Nanobody substitutions at the surface of a methyltransferase domain

The target is a methyltransferase domain-containing protein, and the chain used here may be just one domain of it. The site is a patch of strands and loops with a helix to one side, where charged side chains lie among nonpolar ones.

Target sequence: MVQGTDAAIGSAYDARAAEYVELAGAIEQMDARDAAVIAAWRDATPGRLLDAGCGPGHWTEFLGTGGREARGVDLSAEFIATARTRHPDVPFDLGTFRDLPLDGGSVGGILAWYSLIHTPPADLPEILAEFRRVLAPGGSILIGFFDGEPREPFSHAVAPAYFWSGDALAGLLTDAGFTVVSSETRGREQGEISARPHGSLVARKR

Starting nanobody (VHH) sequence: DVQLQASGGGSVQAGGSLRLSCVASQNVFSSGQVGWYRQVPGSQRERVALIEDDDINYAGSVEGRFTISRDNAKNSIYLQMNNLKPEDSAVYYCRALLWKQYWGQGTQVTVSS

Predicted starting complex, target first:
């Protein structure tokens, strides 16, 4: 069952989808440092790759470079429609992180790039458990997030969101059965889409 | 590995009908994107009919004449082609898009005037 928060977030993104796609819907609009991090992770991660919270699909297509098996999932119907139009050879599903339409152990890696920011902190363990279920043994996850005071809410342009830190996420990931491999942060430069500091974290299924 | 086997092509006079079949070696048609494409020599493959979620989409040139269907118990999709025209002559390919693209080997349809 889709929770009321998921439905509200999906509706908020559906209402703003065209605007969001124009502003942030292509690889060329993304920071080169983020592309480098995701590329390095993709290249080091064997097996199938899931883009969890794929939006208009640009990272899903990026993960599929060189014939890699990759697919995206997003709870916004408008984003999925856009993704399929823009990337007709890349597979996308409408779905929720609380119950992925995937068999246990079937995925080598999950990219969750700014896609957990709207999840209430109390619900994140449920999502991490579902991510762990679908990951193969030793499977990897890469998370991108807004670096700040963990669990602190803020008014995001689309819907309420939350800050995290590498340490706080590492705690949740460890409790969920992951081992954190790396964690990085950076401040923002003038001209970037967001003024809020960035963090990224890689973990592996224990 | 997934193998898609297309069949049912042949020669027919304008106004005639054909039914194409595509059988998969594994269940790849029950989810994701599935459909039929066609190609004439010298051109790119073009979409003919697509099932995506519960929605069915047809190219404008075949709408009303062609019907795509799916039988998940047989791991199969079909294309019923009615009122065929010479411009429908092409190699027809089935396709599944799950974790990547899977293509059938193609089946030739030739419509004579």
């Amino acid at each position: 069952m889709v929770q009321g928060t998921d439905a509200a977030i999906g509706s908020a993104y559906d209402a703003r989808a065209a605007e969001y796609v124009e502003l942030a819907g292509a690889i060329e609009q993304m920071d080169a440092r983020d592309a480098a991090v995701i590329a390095a992770w993709r290249d080091a991660t064997p097996g199938r790759l899931l883009d969890a919270g794929c939006g208009p699909g640009h990272w899903t297509e990026f993960l599929g470079t060189g014939g890699r098996e990759a697919r995206g999932v997003d709870l916004s119907a408008e984003f999925i429609a856009t993704a399929r139009t823009r990337h007709p050879d890349v597979p996308f599903d409408l779905g929720t992180f609380r119950d992925l339409p995937l068999d246990g152990g079937s995925v080598g890696g999950i990219l969750a790039w700014y896609s957990l920011i709207h999840t209430p902190p109390a619900d994140l363990p449920e999502i991490l458990a579902e991510f762990r279920r679908v990951l193969a043994p030793g499977g990897s996850i890469l998370i991108g997030f807004f670096d700040g005071e963990p669990r602190e809410p803020f008014s995001h342009a689309v819907a309420p969101a939350y800050f995290w830190s590498g340490d706080a996420l590492a705690g949740l990931l460890t409790d969920a059965g992951f081992t954190v491999v790396s964690s990085e942060t950076r401040g923002r430069e003038q001209g970037e889409i967001s003024a809020r500091p960035h963090g990224s974290l890689v973990a592996r299924k224990r | 590995d997934v193998q898609l086997q297309a069949s049912g092509g042949g020669s027919v006079q304008a106004g005639g009908s054909l039914r194409l079949s595509c059988v998969a070696s594994q269940n790849v048609f029950s989810s994701g994107q599935v459909g039929w494409y066609r190609q004439v020599p010298g051109s790119q493959r073009e979409r003919v009919a697509l099932i995506e979620d519960d929605d069915i989409n047809y190219a404008g040139s075949v709408e009303g004449r062609f019907t795509i269907s799916r039988d998940n118990a047989k791991n199969s999709i079909y294309l019923q082609m009615n009122n065929l025209k010479p411009e429908d002559s092409a190699v027809y390919y089935c396709r599944a898009l799950l974790w990547k693209q899977y293509w059938g080997q193609g089946t030739q349809v030739t419509v004579s005037s």

Numbering is sequential along each chain and follows no antibody scheme. Every structure and every effect on binding described here comes from computation rather than experiment.

The starting binder engages mostly through CDR3. Its Trp99 lies against target Arg48, Glu69, Ala70, Arg71, Leu102 and Val107, with a main-chain hydrogen bond to Ala70, while its Lys100 rests on target Glu69. Binder Arg95, Leu97 and Gln101 meet the target loop running from Pro88 to Pro91. From CDR2, Glu52 and Asp53 form salt bridges with Arg84 on the target helix.

Variant 1. Changing Trp99 to Met and Gln101 to Lys yields a binder predicted to grip the target far less firmly than the starting design. No reliable pose emerges, so only the old contacts can guide us. Methionine probably cannot cover the surface that the indole did, and lysine's potential attraction to target Asp89 does not rescue the pair. The start remains the working design.

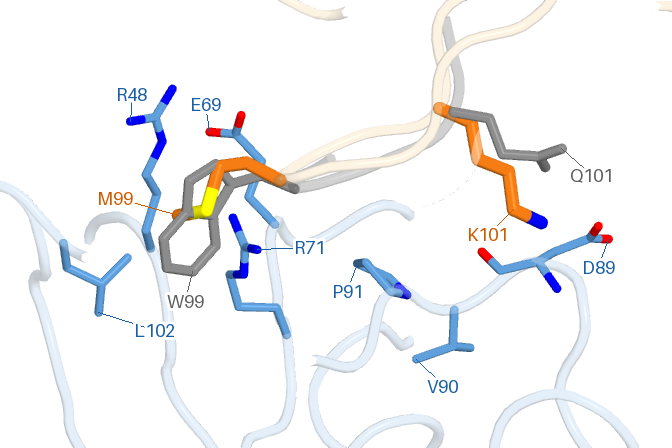
Trp99 to Met and Gln101 to Lys, laid onto the earlier pose near target Arg48, Glu69, Arg71 and Asp89, with old side chains gray, new ones orange and target residues blue. The close-ups each come from a single predicted structure, whose polar contacts are dashed; the description keeps to bonds found in a majority of the models.

Variant 2. With Trp99 to Tyr, the modelled binder falls far short of the working design. It can no longer be placed with confidence, and here a single substitution is responsible. An aromatic ring alone seems insufficient: the larger, fused indole may be needed to reach across target Arg48, Arg71 and the nonpolar residues nearby.

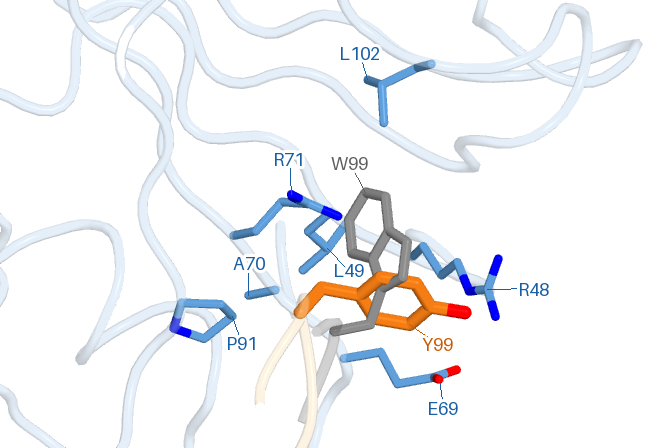
Trp99 to Tyr, laid onto the earlier pose among target Arg48, Glu69, Ala70 and Arg71.

Variant 3. If Arg95 to His is introduced, the prediction is impaired binding. The arginine makes a salt bridge with target Asp89 and a hydrogen bond to the backbone of target Pro88. Histidine is shorter and mostly neutral, so it probably cannot do both, though the variant's pose is too uncertain to tell.

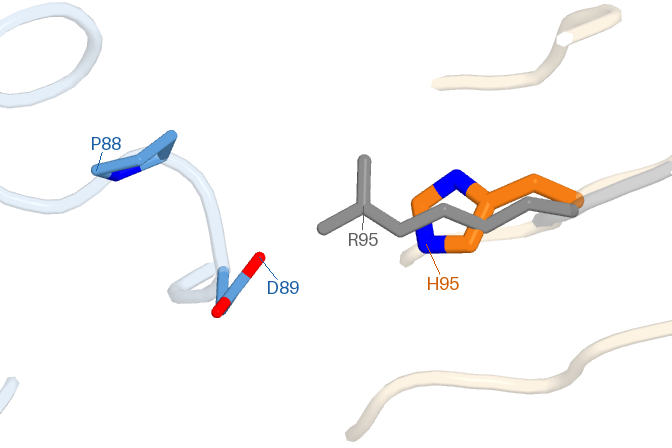
Arg95 to His beside target Pro88 and Asp89.

Variant 4. When it comes to Gly32 to Asn with Lys100 to Arg, predicted binding gets better. In CDR1, where glycine had no stable contact, Asn32 hydrogen-bonds to target Asp93, while Arg100 rests on target Glu69 as the lysine did. Binder Gln33 now meets target Arg84, and binder Leu98 gains a backbone hydrogen bond to target Arg71. In exchange, the binder loses the Glu52 salt bridge and the Trp99 main-chain bond. The new CDR1 contact is a plausible contributor, but the two substitutions cannot be separated. Both enter the working design.

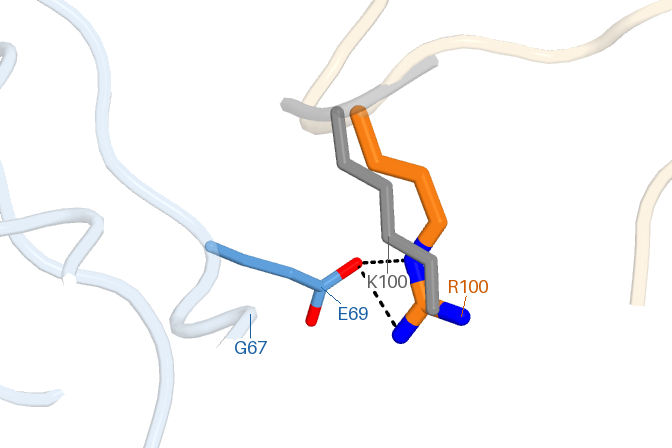
Lys100 to Arg beside target Gly67 and Glu69.

Variant 5. Leu98 to Ala yields a binder expected to grip more firmly than the working design. The backbone hydrogen bond from this position to target Arg71 goes, and alanine only grazes target Arg71 and Pro91. Meanwhile binder Asn32 switches its hydrogen bond from target Asp93 to Arg71, and Trp99 extends its packing to target Leu49. Removing bulk may let the neighbouring indole settle better. Ala98 is carried forward.

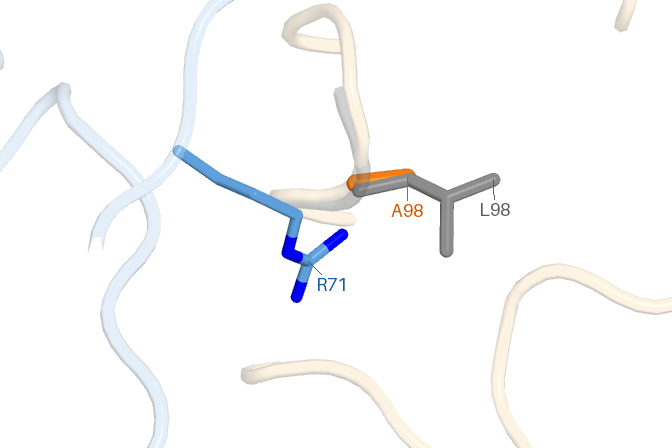
Leu98 to Ala beside target Arg71.

Variant 6. Assessed together, Glu52 to Arg, Leu97 to Gly and Gln101 to Ser leave the binder far behind the working design in predicted binding. The old side chains lie against target Arg84 and the stretch from Asp89 to Pro91, and the variant finds no convincing position. Placing an arginine opposite Arg84 could cause repulsion, while the two smaller residues would offer the target loop less surface.

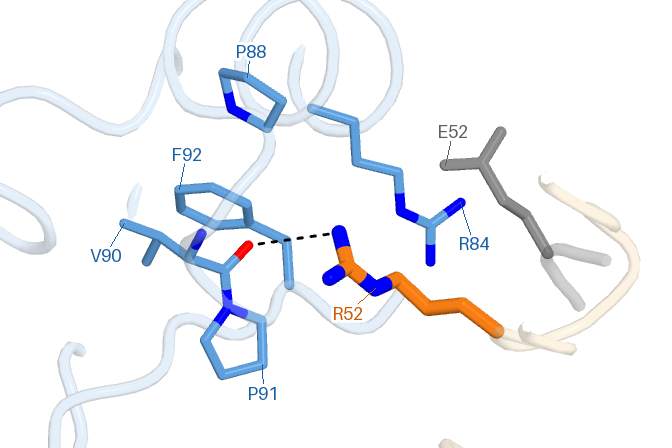
Glu52 to Arg with target Arg84, Pro88 and Phe92.

Variant 7. If Glu52 to Asp, Ala98 to Ile and Trp99 to Tyr are introduced, the computed verdict is a large impairment. There is no dependable pose to inspect. Tyrosine at 99 was already very costly alone, so loss of the indole's broad packing could suffice. That leaves the effects of the shorter acid facing target Arg84 and the branched residue at binder position 98 unknown.

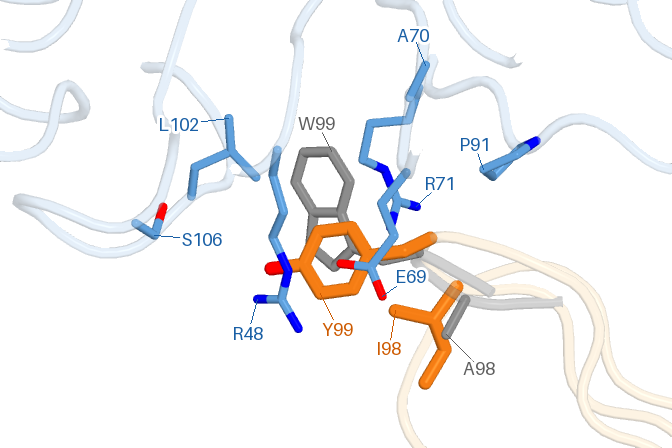
Trp99 to Tyr and Ala98 to Ile, laid onto the earlier pose near target Arg48, Glu69, Arg71 and Pro91.

Variant 8. With Asp53 to Pro and Leu97 to Trp, modelled binding gets much worse. Proline removes the charge that paired with target Arg84 and restricts the CDR2 backbone. Tryptophan may be too large for the place leucine occupies against target Asp89, Val90 and Pro91. Either could explain why the complex becomes poorly defined.

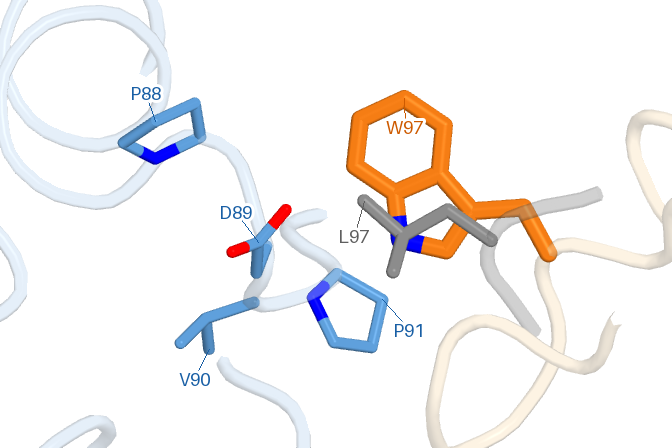
Leu97 to Trp beside target Pro88, Asp89, Val90 and Pro91.

Variant 9. Glu52 to Gln, Asn57 to Thr and Arg100 to Lys yield a binder predicted to hold the target more firmly than the working design. Glu52 was lying against target Arg84 without its original salt bridge; glutamine keeps that packing and adds a hydrogen bond. Binder position 57 has no lasting contact before or after, and the restored Lys100 stays on target Glu69. The new hydrogen bond is the most visible explanation, although no substitution is tested alone. All three pass into the working design.

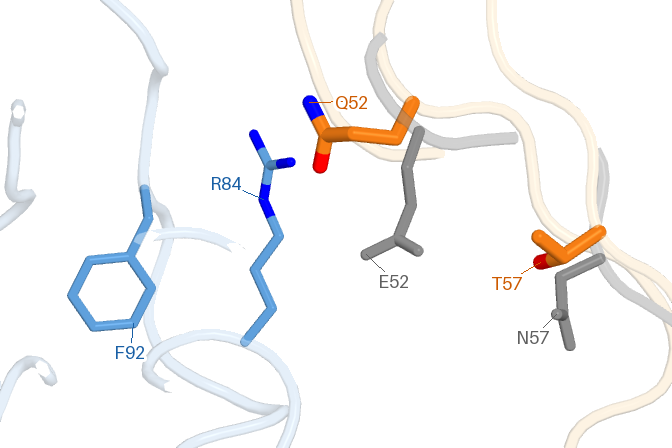
Glu52 to Gln and Asn57 to Thr with target Arg84 and Phe92.

Variant 10. Carrying Trp99 to Gln and Gln101 to His, the binder is computed to underperform the working design by a wide margin. Its placement becomes uncertain. A small polar amide is unlikely to replace an indole that reaches target Leu49 and Val107, and any effect of histidine on the contact with target Asp89 cannot be read separately.

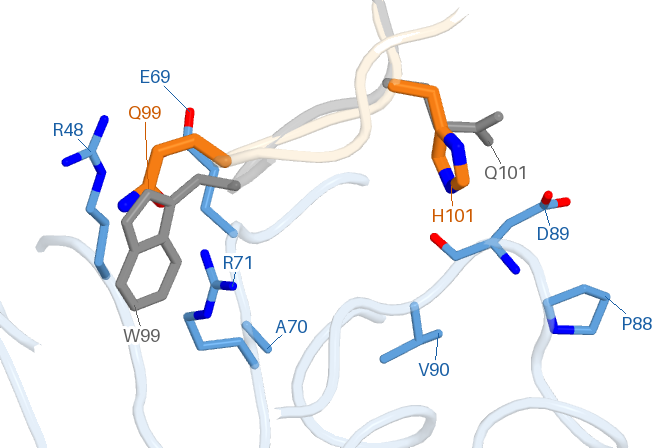
Trp99 to Gln and Gln101 to His, laid onto the earlier pose near target Arg48, Glu69, Arg71 and Asp89.

Variant 11. If Asn32 to Tyr is introduced, binding is predicted to suffer badly. In the working design, Asn32 now only brushes target Arg71. Tyrosine makes no consistent contact, and binder Gln52 loses its packing against target Arg84. The ring may disturb how the binder's loops sit, but these modest changes do not fully explain so large a drop.

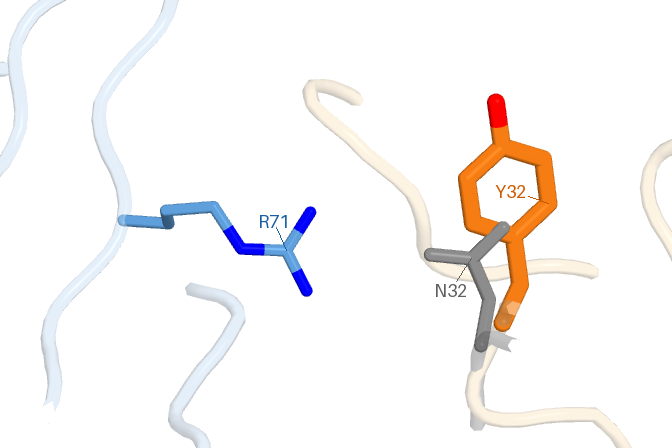
Asn32 to Tyr with target Arg71.

Variant 12. As for Arg95 to Tyr, Leu97 to Arg and Lys100 to Gln, expected binding gets far worse. No trustworthy pose remains. The binder gives up the positive charges facing target Asp89 and Glu69 and puts a new one where leucine met the nonpolar Val90 and Pro91 of the target. The charge is probably misplaced, although the cost cannot be divided among the substitutions.

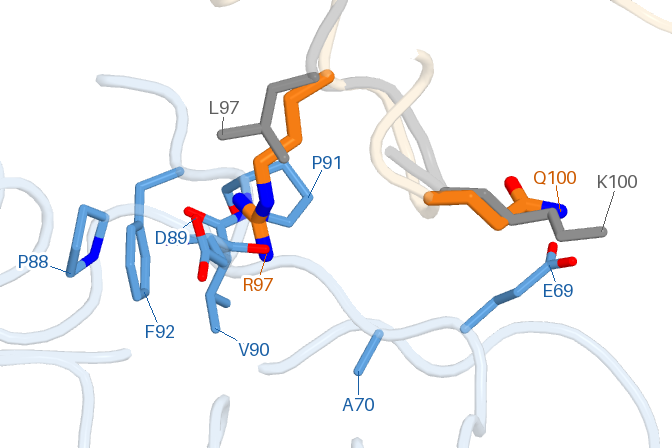
Leu97 to Arg and Lys100 to Gln, laid onto the earlier pose near target Glu69, Asp89, Val90 and Pro91.

Variant 13. Ala98 to Tyr with Lys100 to Arg yields a binder predicted to grip less firmly than the working design. Tyr98 reaches target Arg48, and Arg100 keeps the contact with target Glu69. Binder Trp99 recovers its main-chain bond to target Ala70, and binder Tyr102 hydrogen-bonds to Glu69. However, Gln52 loses its hydrogen bond to target Arg84, and Leu97 leaves target Val90. Gains on one side of the site appear to cost more valuable contacts on the other.

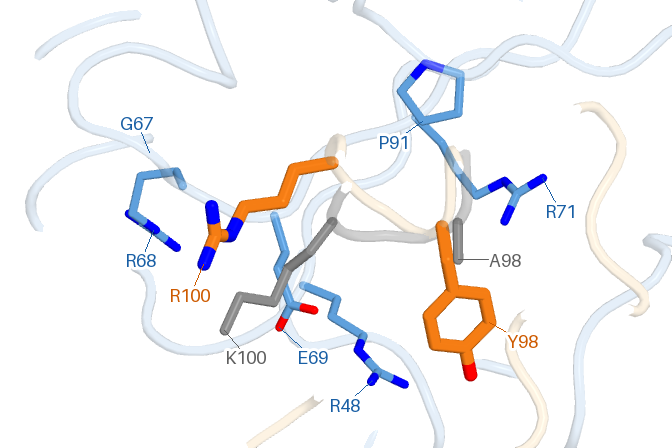
Lys100 to Arg and Ala98 to Tyr with target Arg48, Glu69, Arg71 and Pro91.

Variant 14. Assessed alone, Leu97 to Tyr puts the modelled binder far below the working design. Leucine's fit against target Asp89, Val90 and Pro91 gives way to an unresolved pose. This loop seems to suit a compact aliphatic side chain better than a long, rigid ring with a polar tip.

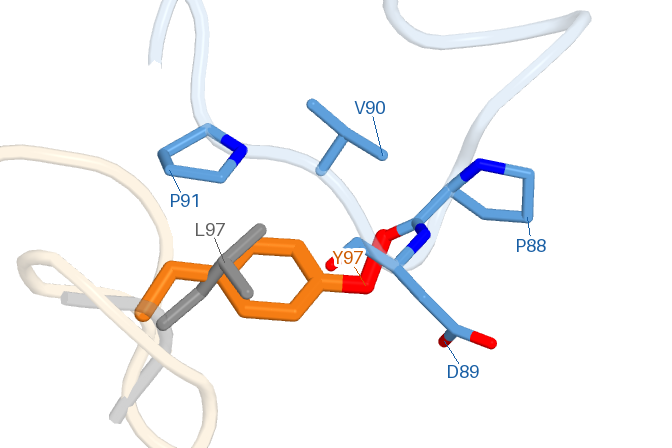
Leu97 to Tyr beside target Pro88, Asp89, Val90 and Pro91.

Variant 15. If Leu97 to Phe and Ala98 to Pro are introduced, the prediction is severe impairment. Phenylalanine touches the same target residues as leucine, and Pro98 makes a backbone hydrogen bond to target Arg71. Binder Asn32 and Gln101 also gain hydrogen bonds, to target Asp93 and Asp89 respectively. Yet binder Arg95 loses both its salt bridge and its backbone bond to the target loop, and Gln52 loses its bond to target Arg84. The larger ring, the constrained proline or both may displace these polar anchors.

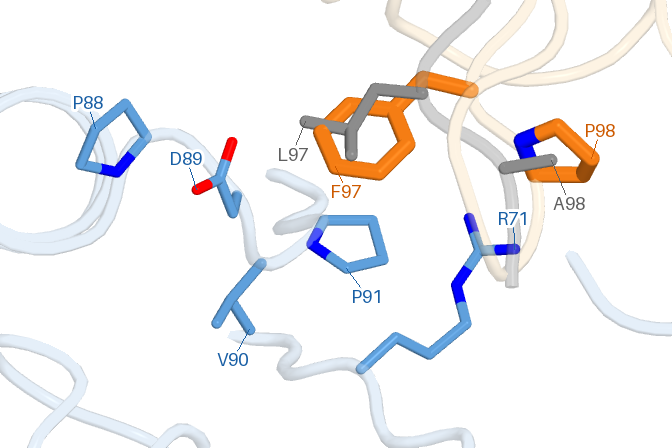
Leu97 to Phe and Ala98 to Pro with target Arg71 and the loop from Pro88 to Pro91.

Variant 16. Turning to Lys100 to His with Gln101 to Ala, predicted binding gets worse. Histidine scarcely reaches target Glu69, alanine gives up the contact with target Asp89, and binder Gln52 loses its hydrogen bond to target Arg84. The longer polar side chains probably help seat CDR3 against these acids.

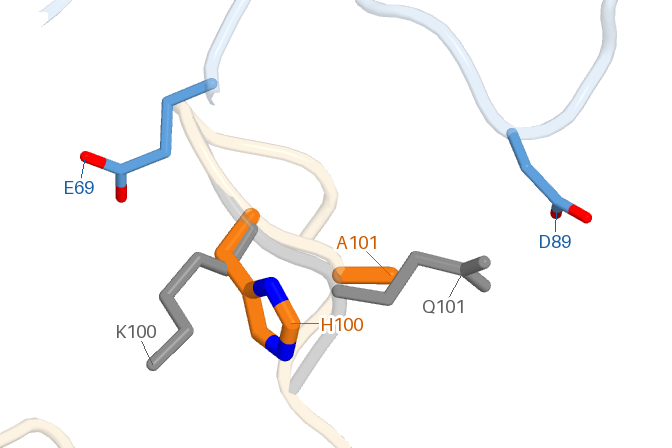
Lys100 to His and Gln101 to Ala with target Glu69 and Asp89.

Variant 17. Asn32 to Gly, Leu97 to Pro and Gln101 to Tyr yield a binder expected to hold far less firmly than the working design. It has no well-defined pose. Asn32 made only a glancing contact with target Arg71, whereas Leu97 and Gln101 both lay against the target's Asp89 loop. A proline distorting CDR3 there is a reasonable suspect, though it is not tested alone.

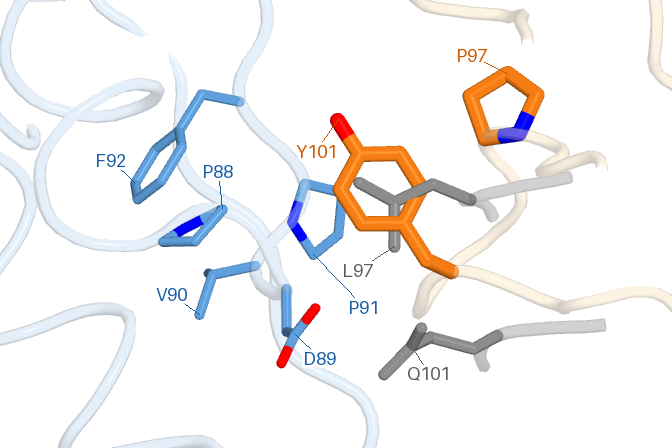
Leu97 to Pro and Gln101 to Tyr beside target residues Pro88 to Phe92.

The best design overall is variant 9, which has a confidently modelled interface and is predicted to bind far better than the start. It carries Gly32 to Asn, Glu52 to Gln, Asn57 to Thr and Leu98 to Ala, with position 100 back at lysine.

Final sequence: DVQLQASGGGSVQAGGSLRLSCVASQNVFSSNQVGWYRQVPGSQRERVALIQDDDITYAGSVEGRFTISRDNAKNSIYLQMNNLKPEDSAVYYCRALAWKQYWGQGTQVTVSS

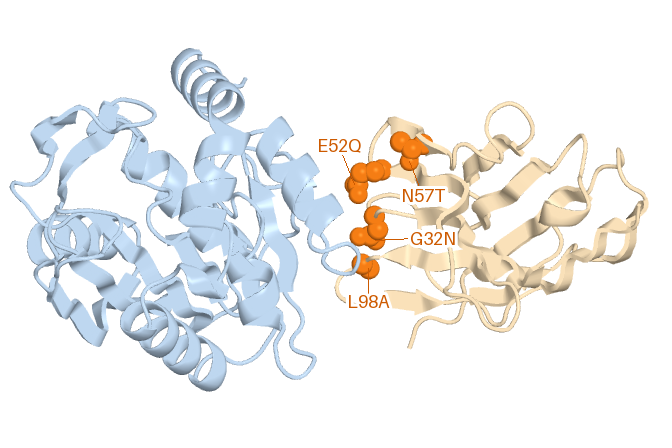
The whole final complex, with the target pale blue, the binder pale orange and the side chains that differ from the start as orange spheres.

The predictions favor a binder built around Arg95, Leu97 and Trp99 in CDR3, each supported by a single substitution that sets the design back. Position 95 wants a long cation able to reach both target Asp89 and the Pro88 backbone. Position 97 wants a medium-sized aliphatic side chain against target Val90 and Pro91, and position 99 a broad indole spanning the surface around target Arg48, Leu49 and Arg71.

Around that core, the evidence comes mostly from combined substitutions. It favors Gln52 and Asp53 as hydrogen-bonding and acidic partners for target Arg84, a long basic residue at binder position 100 against target Glu69, and Gln101 against target Asp89. At the binder's margins, single substitutions favor alanine over leucine at 98 and asparagine over tyrosine at 32. The predictions argue against shrinking Trp99, putting an aromatic ring at 97, or adding peripheral contacts at the expense of those with target Arg84 and the loop from Pro88 to Pro91.